Mutations in a minibinder against 4a-hydroxytetrahydrobiopterin dehydratase

The target was 4a-hydroxytetrahydrobiopterin dehydratase from a Flavobacteriaceae bacterium.

Target sequence: MTLYTSNTYAIALEEAAEHWHWLNGALNAEFLFLDFKEAFAFMQQVANLAENHQHHPDWQNIYNKVQIRLHTHDQKAVTDLDIELAKSISALYEKLISAKI

Starting binder sequence: SLEEELARIRGEYEPQIAAAFAEMPRLFAEVGRLAAEGSPEAKRVYEEFRRVRRERPAKITEMSELLAAARQ

Predicted structure:
């Protein structure tokens, strides 16, 4: 299991790096949608991704905004689990927003 | 002093990070308006939004590296 730092996470994320930033030992992202229904639909699909990865986010939703924080609690670090889920979430977001614009 | 160096670094970067953060809701609102009109410009404005979205974490990373280096 690889542990990541503020200097190494972005390379591992590849294209997904544009969505995520390092804050307080975690990956953080903010996803905007055209309205609440689109934000909630995204969250439902992220829940499916989280179950498939067996790894779950800390997150909140405020109207058209979904804020997601990823870290591996029992490692007290960002790990491959966070990177892989982050990539899946980023790909999902771009697919959804691309279909609506 | 260390405090002065840290403050100098934050003073250089934090306004740029804040400016990017403040611009993102405006740009995304424009994307939404153009998309509702069926305008092909929605995709172009979304690409500008992506450019600004990339700028924020890039500046945060640069600031964090400088702060860490200053503490050594």
């Amino acid at each position: 299991m690889t542990l990541y730092t503020s200097n190494t996470y972005a390379i591992a994320l590849e294209e997904a790096a544009e969505h995520w930033h390092w804050l307080n030992g975690a990956l953080n992202a903010e996803f905007l949608f055209l309205d609440f229904k689109e934000a909630f639909a995204f969250m439902q699909q992220v829940a499916n991704l989280a179950e498939n990865h067996q790894h779950h986010p800390d997150w909140q939703n405020i109207y058209n905004k979904v804020q997601i924080r990823l870290h591996t609690h029992d490692q007290k670090a960002v790990t491959d689990l966070d990177i892989e889920l982050a990539k899946s979430i980023s790909a999902l977001y771009e697919k959804l927003i691309s279909a609506k614009i | 002093s260390l405090e002065e160096e840290l403050a100098r670094i934050r003073g250089e970067y934090e306004p740029q990070i804040a400016a990017a953060f403040a611009e993102m809701p405006r740009l995304f609102a424009e994307v939404g308006r153009l998309a509702a009109e069926g305008s092909p410009e929605a995709k172009r404005v979304y690409e500008e939004f992506r450019r600004v979205r990339r700028e924020r974490p890039a500046k945060i990373t640069e600031m964090s590296e400088l702060l860490a280096a200053a503490r050594q």

Every structure and every statement about binding below comes from computation, not from experiment.

The mutations F28->Y + F49->Y pushed predicted binding far below that of the starting design. Binder F28, on the first helix, had rested against target L32, F33, L34 and I97, and binder F49, on the second, against L32. Each mutation added a hydroxyl at a hydrophobic contact, where burying one can be costly. The variant could not be placed reliably on the target, and the pair was dropped.

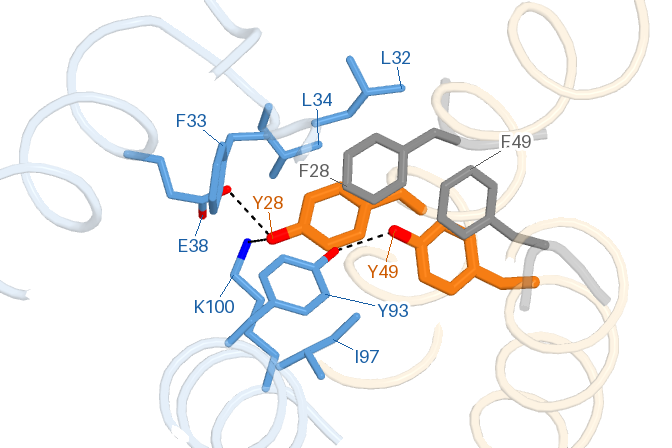
F28->Y + F49->Y near target L32, F33, L34 and I97, with old side chains in gray, new ones in orange and target residues in blue. Throughout, dashed lines are the polar contacts of just the one model drawn; some don't hold up in repeat predictions, and the text doesn't count them.

For F28->Y alone, the predicted verdict was a severely impaired binder. Again no dependable pose emerged, so this mutation was sufficient for a large loss. The target patch formed by L32, F33, L34 and I97 probably offered the hydroxyl too little room or no hydrogen-bonding partner.

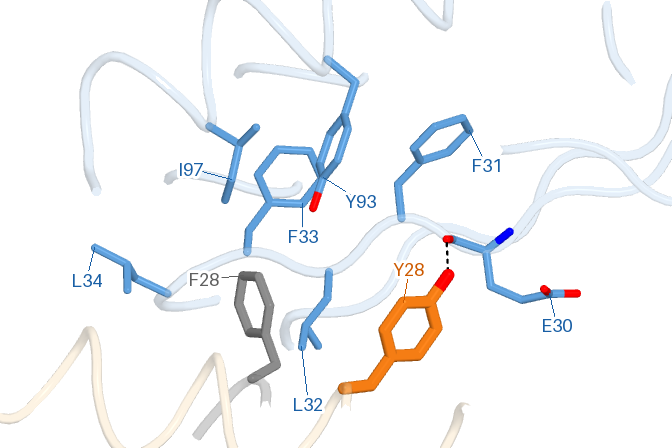
F28->Y beside target L32, F33, L34 and I97.

In the presence of R50->L, modelled binding appeared greatly diminished. R50, on the binder's second helix, had formed a salt bridge with target E18, whereas the shorter, uncharged leucine made no lasting contact. The binder shifted, its Y46 losing both a hydrogen bond and packing with target E94, and its A35 leaving target I101. The salt bridge therefore seemed to help position the whole binder, and arginine stayed.

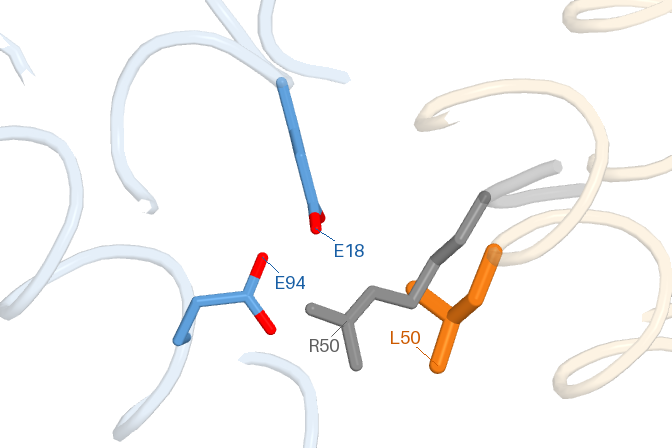
R50->L with target E18 and E94.

V31->M + E65->G left predicted binding essentially where it was. Methionine lay against target I101, as the first-helix valine had, and glycine gave up only a glancing contact with target N7. Neither mutation added a new partner, and the starting design remained the best so far.

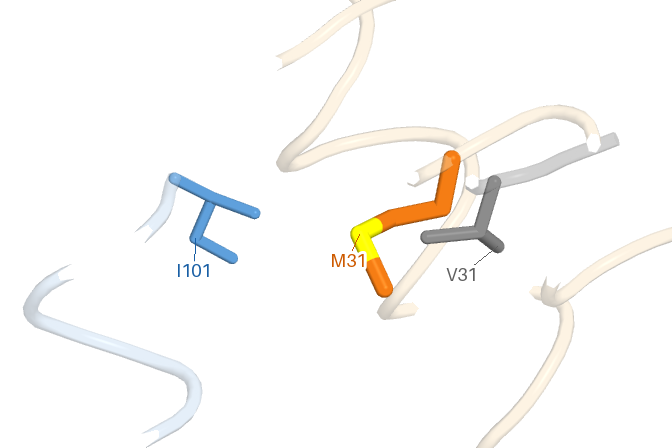
V31->M next to target I101.

The A42->L + E65->L variant was judged a much weaker binder in the model. Both second-helix positions had only grazed the target, at I101 and N7 respectively. The leucines made fuller contact, L42 with I101 and L65 with I11, but in a displaced pose. Binder F28 left target F33, L34 and I97 for E30 and K65, while binder V31 moved onto target L32. The added packing apparently did not repay this disruption, and neither mutation was kept.

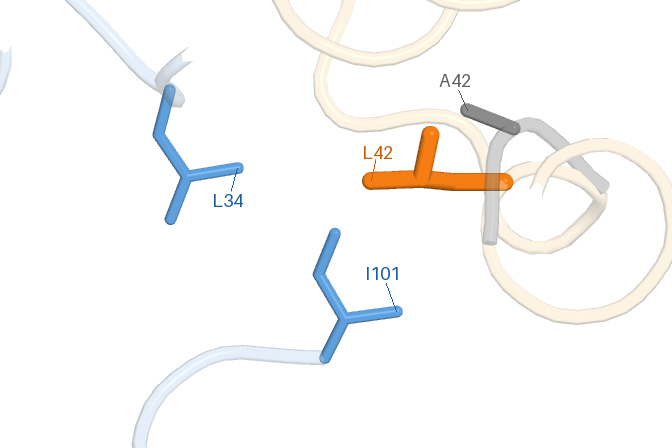
A42->L near target L34 and I101, with the old binder laid onto the new pose.

With R50->Y + R53->K, predicted binding fell steeply. Beside the salt bridge from R50 to target E18, binder R53 had paired with both E18 and E94 and had hydrogen-bonded to and leaned on H19. Tyrosine removed one positive charge, and lysine kept the other but lacked arginine's broad guanidinium group, which can engage several partners at once. No trustworthy pose was found, and the share of each mutation could not be separated.

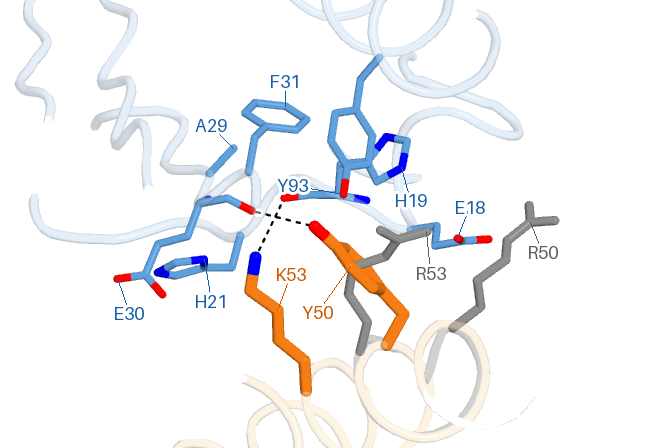
R50->Y + R53->K near target E18, H19 and H21.

F28->V + R50->H drove expected binding sharply downward. Valine offered much less surface to the target's L32, F33, L34 and I97, and histidine, short and mostly neutral, was a poor substitute in a salt bridge with target E18. The pose was too uncertain to show which change mattered more, and both were discarded.

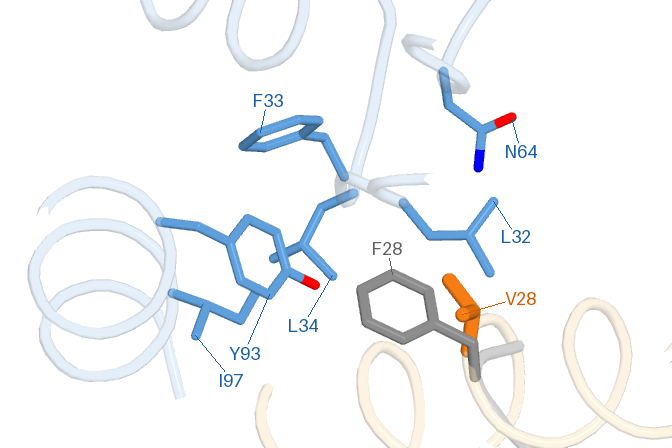
F28->V near target L32, F33, L34 and I97, with the variant laid onto the earlier design's pose.

For A42->L alone, the computed verdict was a greatly impaired binder. The alanine had sat just within reach of target I101, and with leucine the binder had no well-defined placement. Both variants carrying L42 had fared badly, suggesting that the space beside I101 suited only a small side chain.

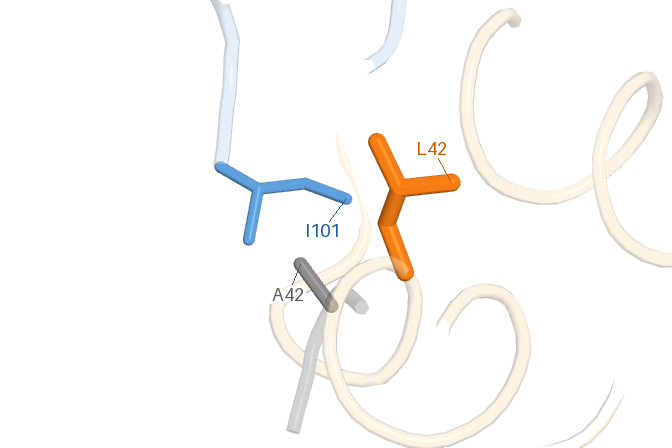
A42->L beside target I101.

In the presence of F28->Y + V31->T, predicted binding appeared much reduced. Threonine put a hydroxyl where valine had met target I101, while tyrosine again altered the contact with L32, F33, L34 and I97. The binder's position was unresolved. Since F28->Y had caused a large loss by itself, little could be learned about threonine, and the starting design still stood.

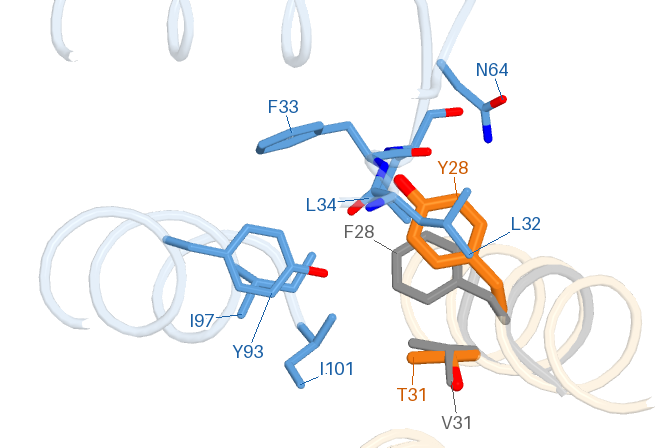
F28->Y + V31->T near target L32, L34, I97 and I101, with the variant laid onto the earlier design's pose.

A35->F moved predicted binding downward. The first-helix alanine had touched only target I101, whereas phenylalanine also covered L32, F33, L34 and I97, the patch previously held by binder F28. In the shifted pose, F28 lost F33, L34 and I97 and moved to target E30 and K65, and binder V31 gained target L32. The new ring seemed to compete for an occupied site instead of extending the interface, and it was not retained.

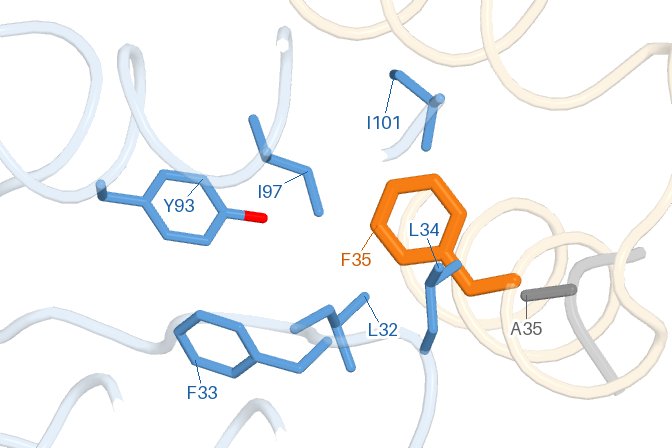
A35->F among target L32, F33, L34, I97 and I101, with the old binder laid onto the new pose.

The P25->E variant was predicted to be a greatly improved binder. Proline had made no consistent contact, and glutamate lay against target L32. Elsewhere, binder F21 reached target K65, binder R56 formed a salt bridge with target E30, and binder P57 met target W20. Proline lacks a backbone amide hydrogen and distorts helices, so its removal may have let the first helix settle more favorably, perhaps mattering more than the glutamate's own contact. This variant became the best design so far and the base for further mutations.

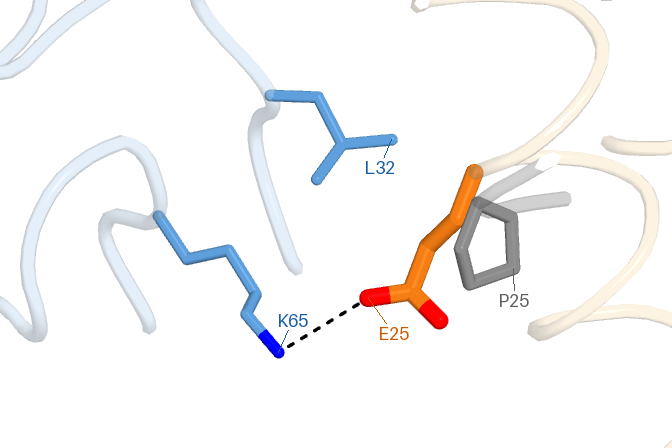
P25->E with target L32 and K65.

Added to that design, I60->V made no real difference to modelled binding. Isoleucine on the second helix had rested on target H21. Valine touched both H21 and L23, and binder T61 gained a hydrogen bond to target Y9. Either branched hydrophobic residue seemed adequate against this target strand, and isoleucine was kept.

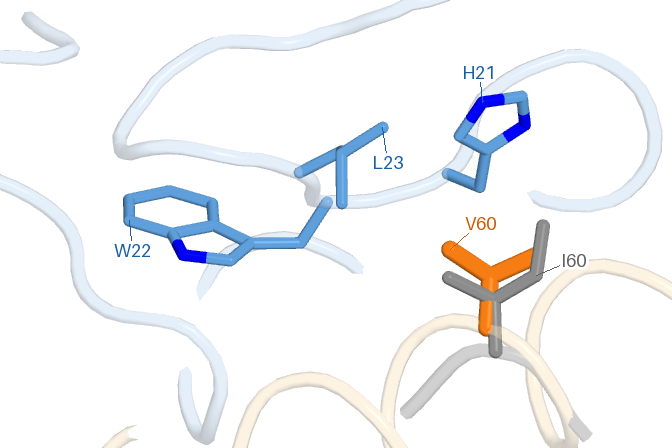
I60->V beside target H21, W22 and L23.

R56->Y pushed predicted binding down. The second-helix salt bridge to target E30 became a neutral hydrogen bond, and binder E25 lost target L32. Binder T61 gained hydrogen bonds to target Y9 and the W22 backbone, and also packed against W22. These gains apparently did not offset the losses in this setting, so the P25->E design remained the best so far.

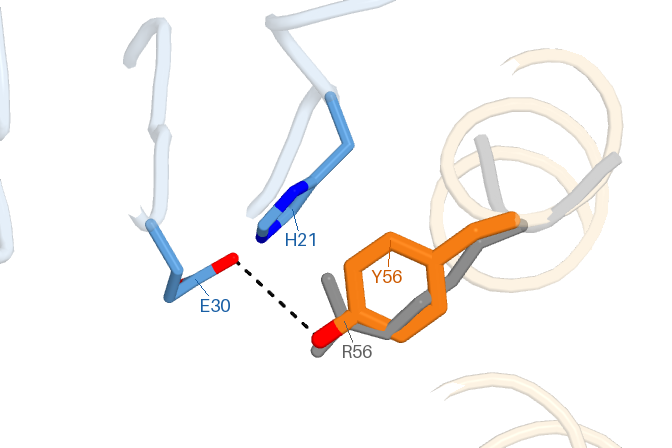
R56->Y with target H21 and E30.

For F28->I + E65->A, the predicted verdict was an equivalent binder. Isoleucine held target L32 and L34 but not F33 or I97, and alanine gave up the faint contact with target N7. New contacts from binder M24 to target L32 and from binder V31 to target L34 may have compensated for the smaller side chain. The pair was not carried forward.

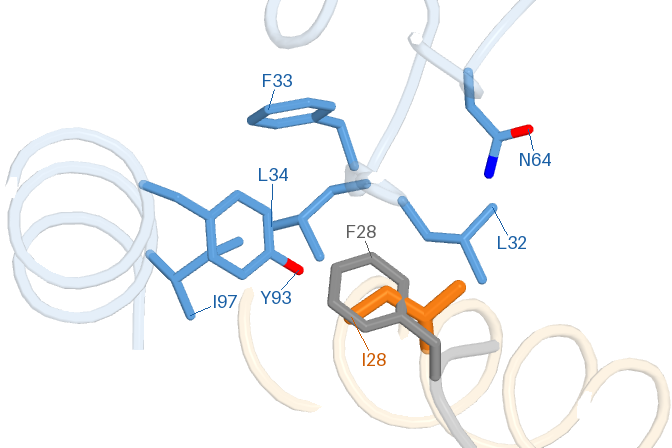
F28->I among target L32, F33, L34 and I97.

In the presence of F28->M, computed binding appeared unaffected. Methionine retained target L32 and F33 while losing L34 and I97. With E25 in the binder, position 28 thus seemed to need a sizeable nonpolar side chain but not necessarily a ring. Tyrosine and valine had been tried only alongside P25, which limited the comparison. Phenylalanine stayed.

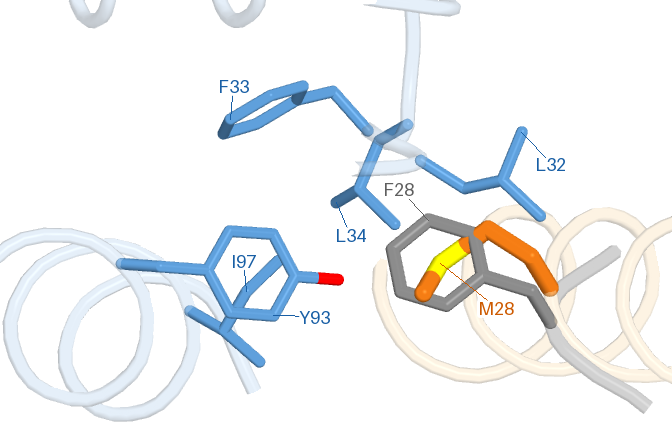
F28->M among target L32, F33, L34 and I97.

R56->Y + P57->N raised predicted binding. Tyrosine replaced the salt bridge to target E30 with a hydrogen bond and packing. Asparagine preserved the proline's contacts with target W20 and H21 and added hydrogen bonds to H21 and the E18 backbone. Binder I60 reached target L23, and binder T61 hydrogen-bonded to target Y9 and the W22 backbone, as it had with R56->Y alone. Binder E25 lost target L32, and binder R53 lost some packing against target E18. Because R56->Y alone had been unfavorable, the gain pointed to N57, which supplied polar bonds and may also have relieved proline strain in the second helix. Whether it needed Y56 was untested. Both mutations entered the best design so far.

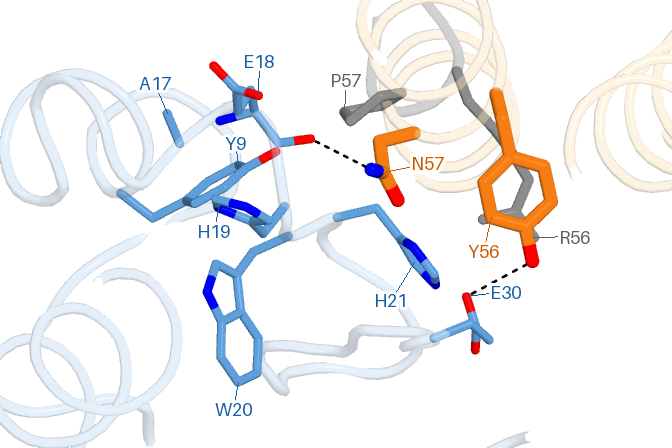
R56->Y + P57->N near target E18, W20, H21 and E30.

On that background, the E65->L variant was a comparable binder by prediction. Glutamate had hydrogen-bonded to and rested on target S6. Leucine kept only the packing, and binder I60 lost target L23. The hydrogen bond at this edge of the interface seemed to contribute little, and the mutation was not adopted.

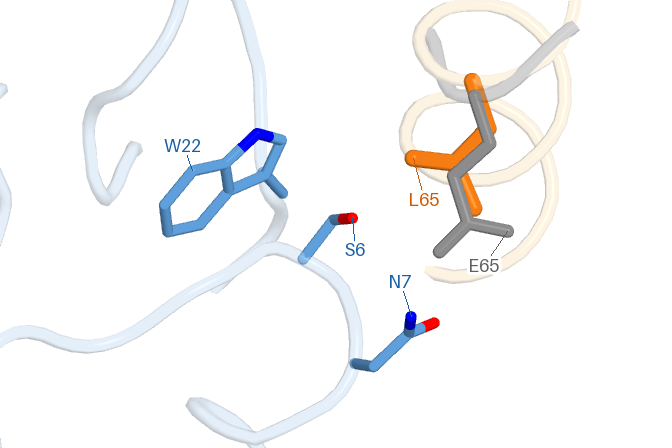
E65->L near target S6, N7 and W22.

The best design overall carried P25->E + R56->Y + P57->N. It had a confidently modelled interface and was predicted to bind far better than the starting design.

Final binder sequence: SLEEELARIRGEYEPQIAAAFAEMERLFAEVGRLAAEGSPEAKRVYEEFRRVRREYNAKITEMSELLAAARQ

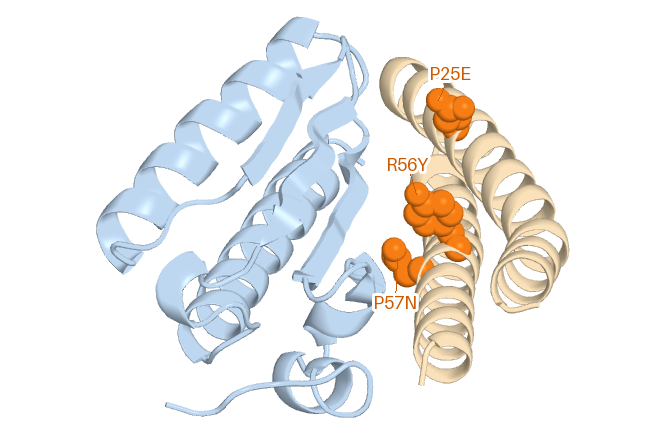
The whole final complex, with the target in pale blue, the binder in pale orange and side chains that differ from the start as orange spheres.

For this target, the predictions favored a sizeable nonpolar residue at binder position 28 against target L32, F33, L34 and I97. Phenylalanine covered the patch most fully, although methionine and isoleucine were tolerated alongside E25. Binder F49 also rested on target L32, and binder Y46 linked target E94 with I97 and I101. The predictions favored keeping arginine at binder position 50 for target E18, and R53 bridged E18 and E94, though it was never changed alone. They also favored replacing both helical prolines, with glutamate at 25 and, together with Y56 facing target E30, a hydrogen-bonding asparagine at 57 for target H21 and the E18 backbone. Binder I60, T61 and S64 continued the interface along target H21 to L23, while position 65 appeared permissive. The changes to avoid, by prediction, were tyrosine at 28, loss of the charge at 50, tyrosine at 56 while P57 remained, and bulky side chains at 35 or 42 beside target I101.